The target is an HPr family phosphocarrier from Bacillota.

Target sequence: MIVRELEVLNELGFHSRVACRITRSAGEFQSSVHVKKNGQSFDLKNVTGVMMANAKHGDVVTVEIEGPDEEAAAAAMEKLFAEKFGER

Starting minibinder sequence: SDEDKEIEKLIKKLTKPLLKLMVIQIIEEEDDDDDDDDDEDEIEELAKAQKEDFDKLIEHGVSQKKLAKVFKRVEKNAKQLKKEIKKKKKKKR

A model of the two together, with the target as the first chain:
């Protein structure tokens, strides 16, 4: 299992376009990808999960990745968050 | 009740920006061009509207199950629009 603390850097935070981008990226991998926030776990392969996580600009979320391709999945999540999900 | 009416109004208001933002993402995945800069004001407006209405629904205590049904319906509509966009691209060629 890989655990990463990732900051939400885009000004708009999580919304439905971001949820689609996160879900598509996470869905490329066999590994599970979850955000832990406020004692709850949200599945990043599900648009509803990302929306319910409701992370805002400046939030630091704990992302847990576990599976056969967890290193690639973690790298993909790190890159996606660092690139602000392609937003300014 | 008045609260139930407000919740239905918020769900209706939420659906449009939710759908539009998903469709914008679908178009970008297909085209992969640099229109992102031209659309940023629209994306910001839609995202703010979506978050405002979504936050209000959470405050009213709307269940995750009900919200999931809304998201699922909008996602289904977005996938249908993706199929229509593909048809138009093929016709133009």
């Amino acid at each position: 299992m890989i655990v990463r603390e990732l900051e939400v850097l885009n000004e708009l935070g999580f919304h439905s376009r971001v949820a689609c981008r996160i879900t598509r990226s996470a869905g490329e991998f066999q590994s599970s990808v979850h955000v832990k926030k406020n004692g709850q776990s949200f599945d990043l392969k599900n648009v509803t999960g990302v929306m319910m996580a409701n992370a805002k600009h400046g939030d630091v979320v704990t992302v847990e990745i576990e599976g056969p391709d967890e290193e690639a999945a973690a790298a993909a999540m790190e890159k996606l968050f660092a690139e602000k999900f392609g937003e300014r | 009740s008045d609260e139930d009416k407000e919740i239905e109004k918020l769900i209706k208001k939420l659906t449009k920006p939710l759908l539009k933002l998903m469709v914008i993402q679908i178009i970008e995945e297909e085209d992969d061009d640099d229109d992102d800069d031209d659309d940023e004001d629209e994306i910001e407006e839609l995202a703010k509207a979506q978050k405002e209405d979504f936050d209000k629904l959470i405050e009213h205590g709307v269940s995750q199950k009900k919200l999931a049904k809304v998201f699922k319906r909008v996602e289904k509509n977005a996938k249908q629009l993706k199929k229509e966009i593909k048809k138009k691209k093929k016709k133009k060629r």

Every structure and every effect on binding described here was computed, and none was measured in an experiment.

## Candidate 1: A68->L

Binder A68, in helix 3, only grazed target T48. Leucine was predicted to be harmless, and the parent sequence was kept. L68 packed against T48, but the added contact brought no evident gain.

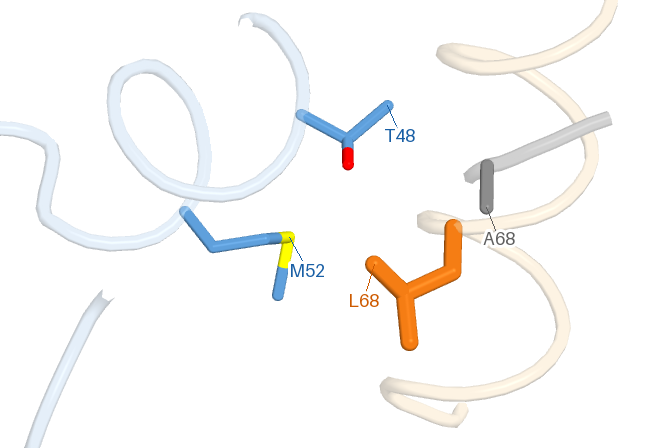
A68->L near target T48 and M52, with the old side chain in gray, the new one in orange and target residues in blue. These views use one predicted model apiece and draw its polar contacts as dashes; some don't hold up in repeat predictions, and the text doesn't count them.

## Candidate 2: A68->S

The same alanine, at the edge of target T48, became serine. Computed binding held steady, and the edit was not retained. S68 also just brushed T48, suggesting that a small polar group is tolerated here.

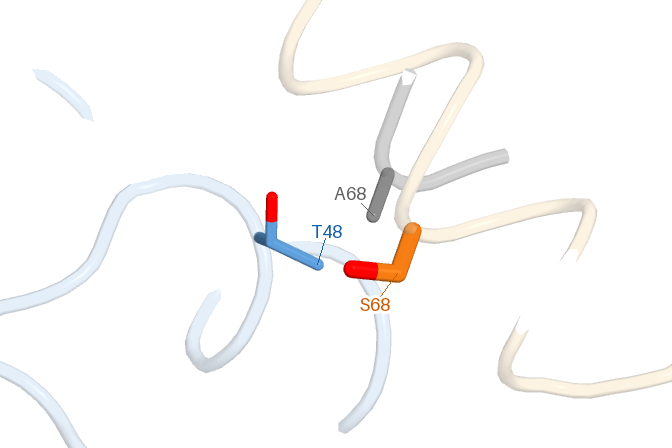
A68->S beside target T48.

## Candidate 3: E44->F + A68->Q

Binder E44, in helix 2, packed against target L12, while A68 skimmed T48. The pair scored about level with the parent sequence and was set aside. F44 spread over target E11, L12 and R88, and Q68 rested on T48. Losses in helix 1, including binder L18's backbone hydrogen bond to target S16, may have offset these additions.

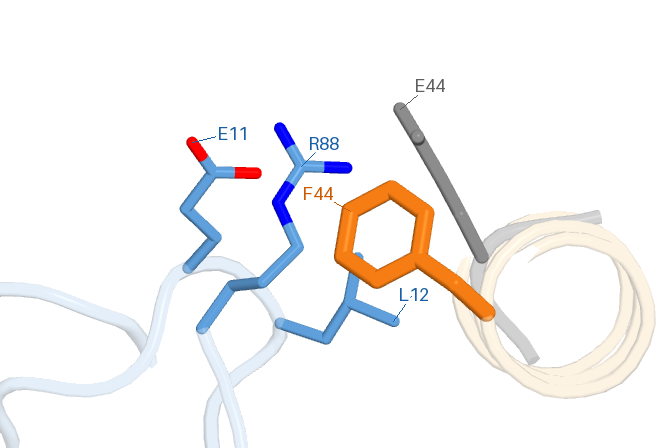
E44->F with target E11, L12 and R88.

## Candidate 4: K51->M

Binder K51, in helix 2, hydrogen-bonded to the backbone of target L12 but lay close to the positively charged target K56. With methionine the modelled interface improved, and this became the parent sequence. The new side chain packed against target F14, H15 and K56. Removing the charge repulsion and adding nonpolar contact probably outweighed the lost hydrogen bond.

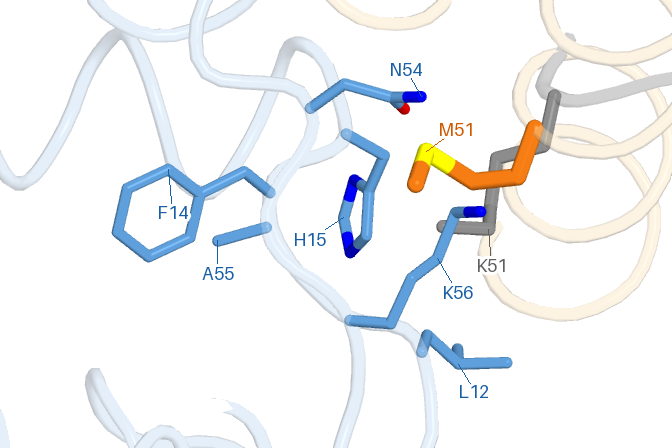
K51->M among target L12, F14, H15 and K56.

## Candidate 5: E44->R + A47->H

In helix 2, binder E44 touched target L12 and formed a salt bridge with R88, while A47 lay against target L12 and H15. Computed binding went up, and both edits were carried forward. R44 formed a salt bridge with target E11 and still packed on L12, although it sat near the like charge of R88. H47 contacted target H15 and R17 and hydrogen-bonded to S16. Either new polar interaction could account for the gain.

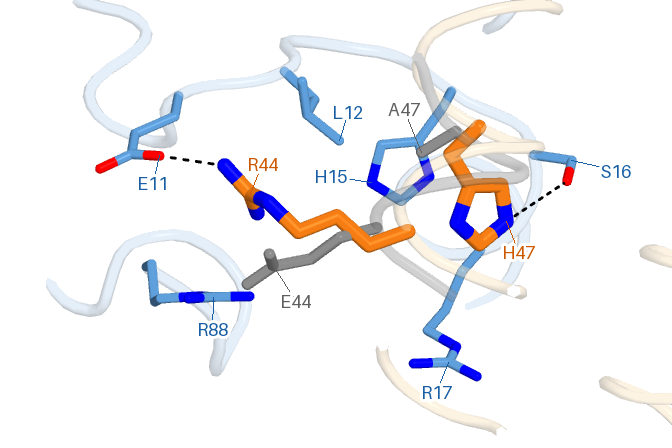
E44->R + A47->H with target E11, L12, H15, S16, R17 and R88.

## Candidate 6: F71->M + E75->Y

In helix 3, binder F71 covered target T48, M51 and M52, and E75 hydrogen-bonded to T48. The modelled interface deteriorated sharply, so the pair was dropped. M71 kept T48 and M51 but not M52, and Y75 found no stable partner. Thinner packing or the missing hydrogen bond could be responsible, but the edits were not tested separately.

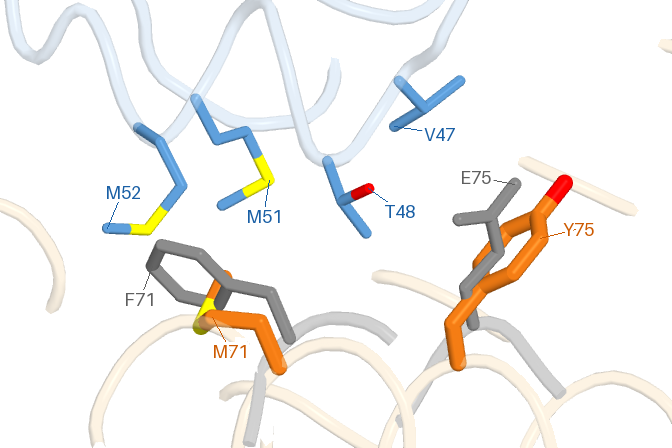
F71->M + E75->Y near target V47, T48, M51 and M52.

## Candidate 7: L14->F

Binder L14, in helix 1, had no persistent contact with the target. Phenylalanine left computed binding essentially unchanged and was not adopted. It made no lasting contact either, probably because this position lies outside the interface.

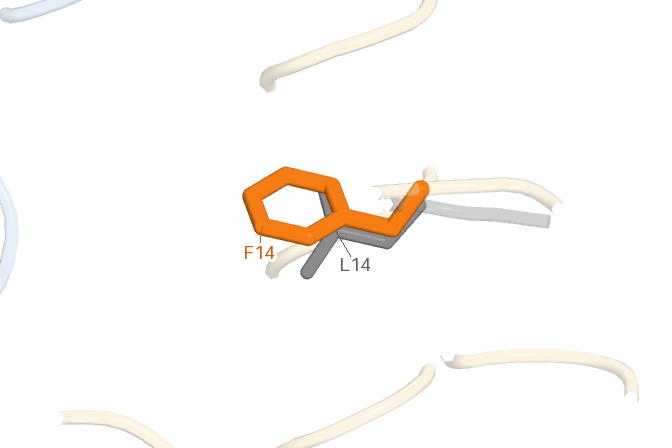
L14->F, with no target residue close enough to be drawn.

## Candidate 8: Q25->R

Binder Q25, in helix 1, hydrogen-bonded to target R17 and packed against R17 and C20. Arginine was predicted to be very harmful and was discarded. The binder could no longer be placed reliably on the target. A longer, positive side chain would plausibly be crowded and repelled near target R17, R21 and R24.

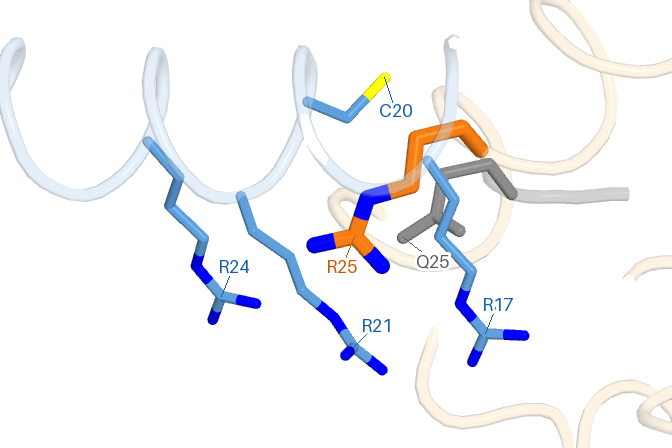
Q25->R with target R17, C20, R21 and R24.

## Candidate 9: Q50->M

Binder Q50, in helix 2, packed against target H15 and S16 and hydrogen-bonded to both the backbone and side chain of S16. The candidate scored far below the parent sequence, which stayed in place. No trustworthy binding arrangement emerged. Methionine is similar in size but lacks the amide, so those hydrogen bonds probably helped anchor the binder.

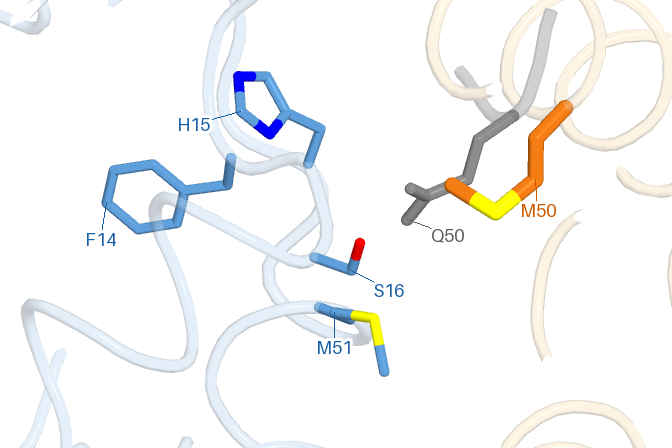
Q50->M, laid onto the parent sequence's pose, with target F14, H15, S16 and M51.

## Candidate 10: H47->L

Binder H47 lay against target H15 and R17 and hydrogen-bonded to S16. Computed binding went down with leucine, so histidine stayed. L47 preserved the packing but could not make the hydrogen bond. As the original alanine also lacked that bond, a polar partner for S16 seems valuable here.

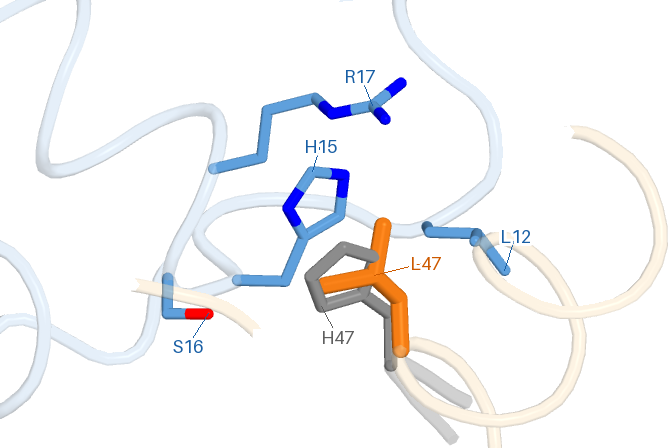
H47->L with target L12, H15, S16 and R17.

## Candidate 11: E28->K + R44->S

Binder E28, in helix 1, formed a salt bridge with target R17. Binder R44 formed one with target E11 and packed against L12 and R88. Together the edits were predicted to be strongly harmful, and neither was kept. K28 had no settled contact, and S44 scarcely reached L12. The loss of charge pairing at either position could explain the drop, as could a lysine near the target's arginines.

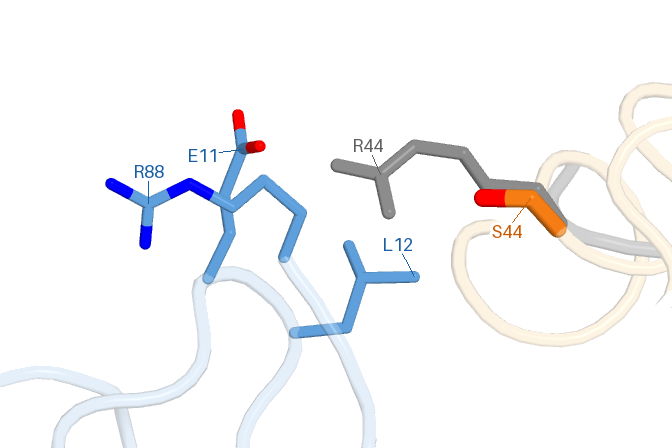
R44->S with target E11, L12 and R88.

## Candidate 12: L18->K + Q25->R

In helix 1, binder L18 lightly touched target S16 and M51, while Q25 contacted target R17 and C20. Computed binding fell steeply, and the parent sequence remained. The model gave no dependable placement for the binder. Q25->R had done the same alone, so the effect of K18 is unknown.

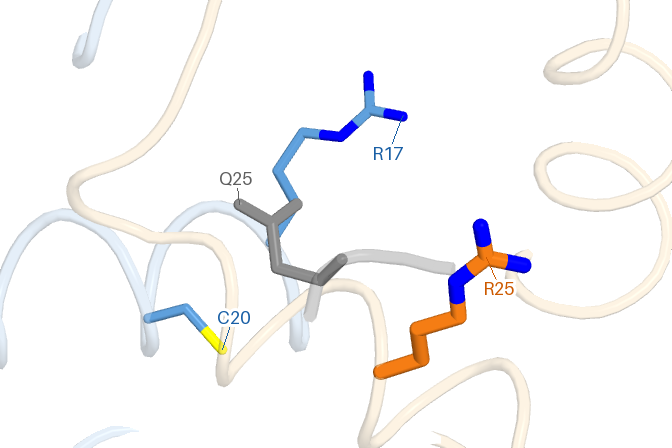
Q25->R, laid onto the parent sequence's pose, with target R17 and C20.

## Candidate 13: M22->A

Binder M22, in helix 1, made only glancing contact with target S16 and V47. With alanine the modelled interface deteriorated greatly, and the edit was rejected. A22 had no stable target contact. Binder Q25 also lost target C20, and binder E40 and H47 lost their polar links to target R17 and S16. The bulk at position 22 may support its neighbours, since its own contacts hardly explain so large a drop.

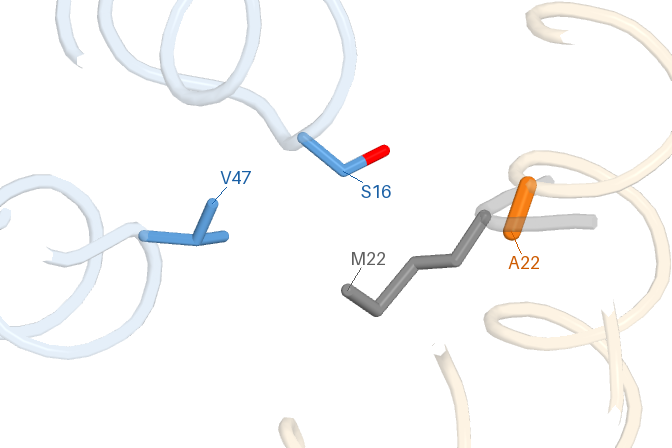
M22->A near target S16 and V47.

## Candidate 14: D37->H + F71->I

Binder D37, in helix 2, had no lasting target contact, whereas F71 packed against target T48, M51 and M52. The pair was predicted to be helpful and entered the parent sequence. H37 made no steady contact, I71 packed against T48 and M51, and binder E75 gained contact with target V47. The compact isoleucine may let helix 3 fit better, but the contacts do not settle which edit helped. M71 had touched the same residues, so losing M52 alone probably did not explain candidate 6.

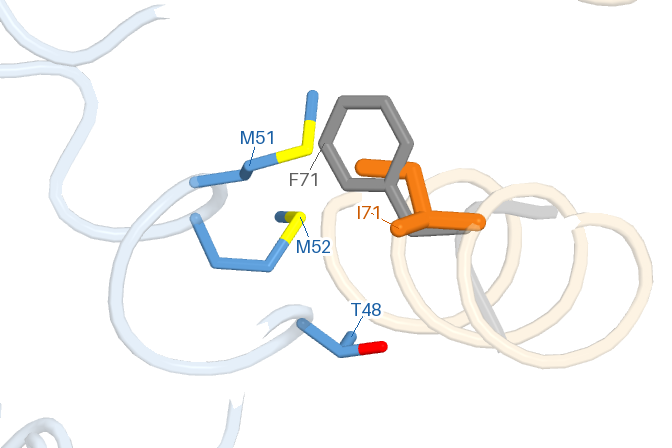
F71->I with target T48, M51 and M52.

## Candidate 15: A68->V + K72->I

In helix 3, binder A68 now rested on target M52, and K72 on target T48. This candidate scored well below the parent sequence, a large loss, and was not kept. V68 packed against T48 and M52, and I72 still touched T48, so the contacts do not explain the result. Both new residues branch close to the backbone, which might have strained a helix already carrying I71.

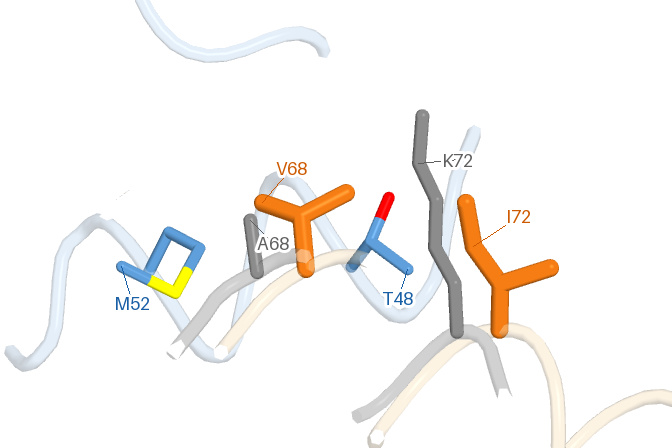
A68->V + K72->I with target T48 and M52.

## Candidate 16: M22->L + E29->I

In helix 1, binder M22 brushed target V47 and M51, while E29 packed against target R24 and formed a salt bridge with it. The edits were predicted to be harmless together and were not carried forward. L22 lightly touched target S16, C20 and V47, and I29 kept the packing on R24 without the salt bridge. Leucine probably supplied the bulk that alanine had lacked.

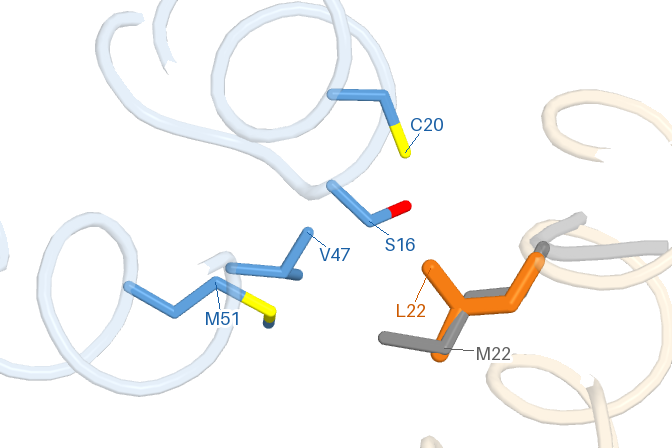
M22->L near target S16, C20, V47 and M51.

## The final design and what the target wants

The best design was candidate 14, carrying D37->H + E44->R + A47->H + K51->M + F71->I. It scored far above the starting design, and its interface was predicted with confidence.

Final sequence: SDEDKEIEKLIKKLTKPLLKLMVIQIIEEEDDDDDDHDDEDEIRELHKAQMEDFDKLIEHGVSQKKLAKVIKRVEKNAKQLKKEIKKKKKKKR

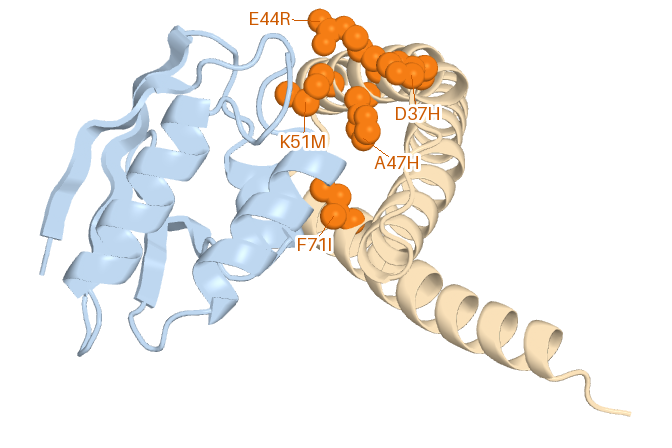
The final complex, with the target in pale blue, the binder in pale orange and side chains that differ from the start as orange spheres.

The predictions favor hydrogen-bonding partners for target S16, supplied by binder Q50 and H47, and a neutral, polar Q25 against target R17 and C20. They also favor complementary charges: binder E28 and E40 paired with target R17, R44 with target E11, and D55 with target K56, although none was edited on its own. Binder E29's salt bridge to target R24 appeared dispensable, at least alongside L22.

Nonpolar side chains are favored at binder position 51, against target F14, H15 and K56, and at position 71, against target T48 and M51. Binder F54 and L67, never edited, covered target M52. Position 22 appears to need the bulk of methionine or leucine, whereas changes at 14 and single edits at 68 made little difference.

The predictions argue against positive charge near target R17 or K56, nonpolar replacements for the partners of S16, and alanine at binder position 22. In helix 3, the pairs M71 with Y75 and V68 with I72 were also disfavored.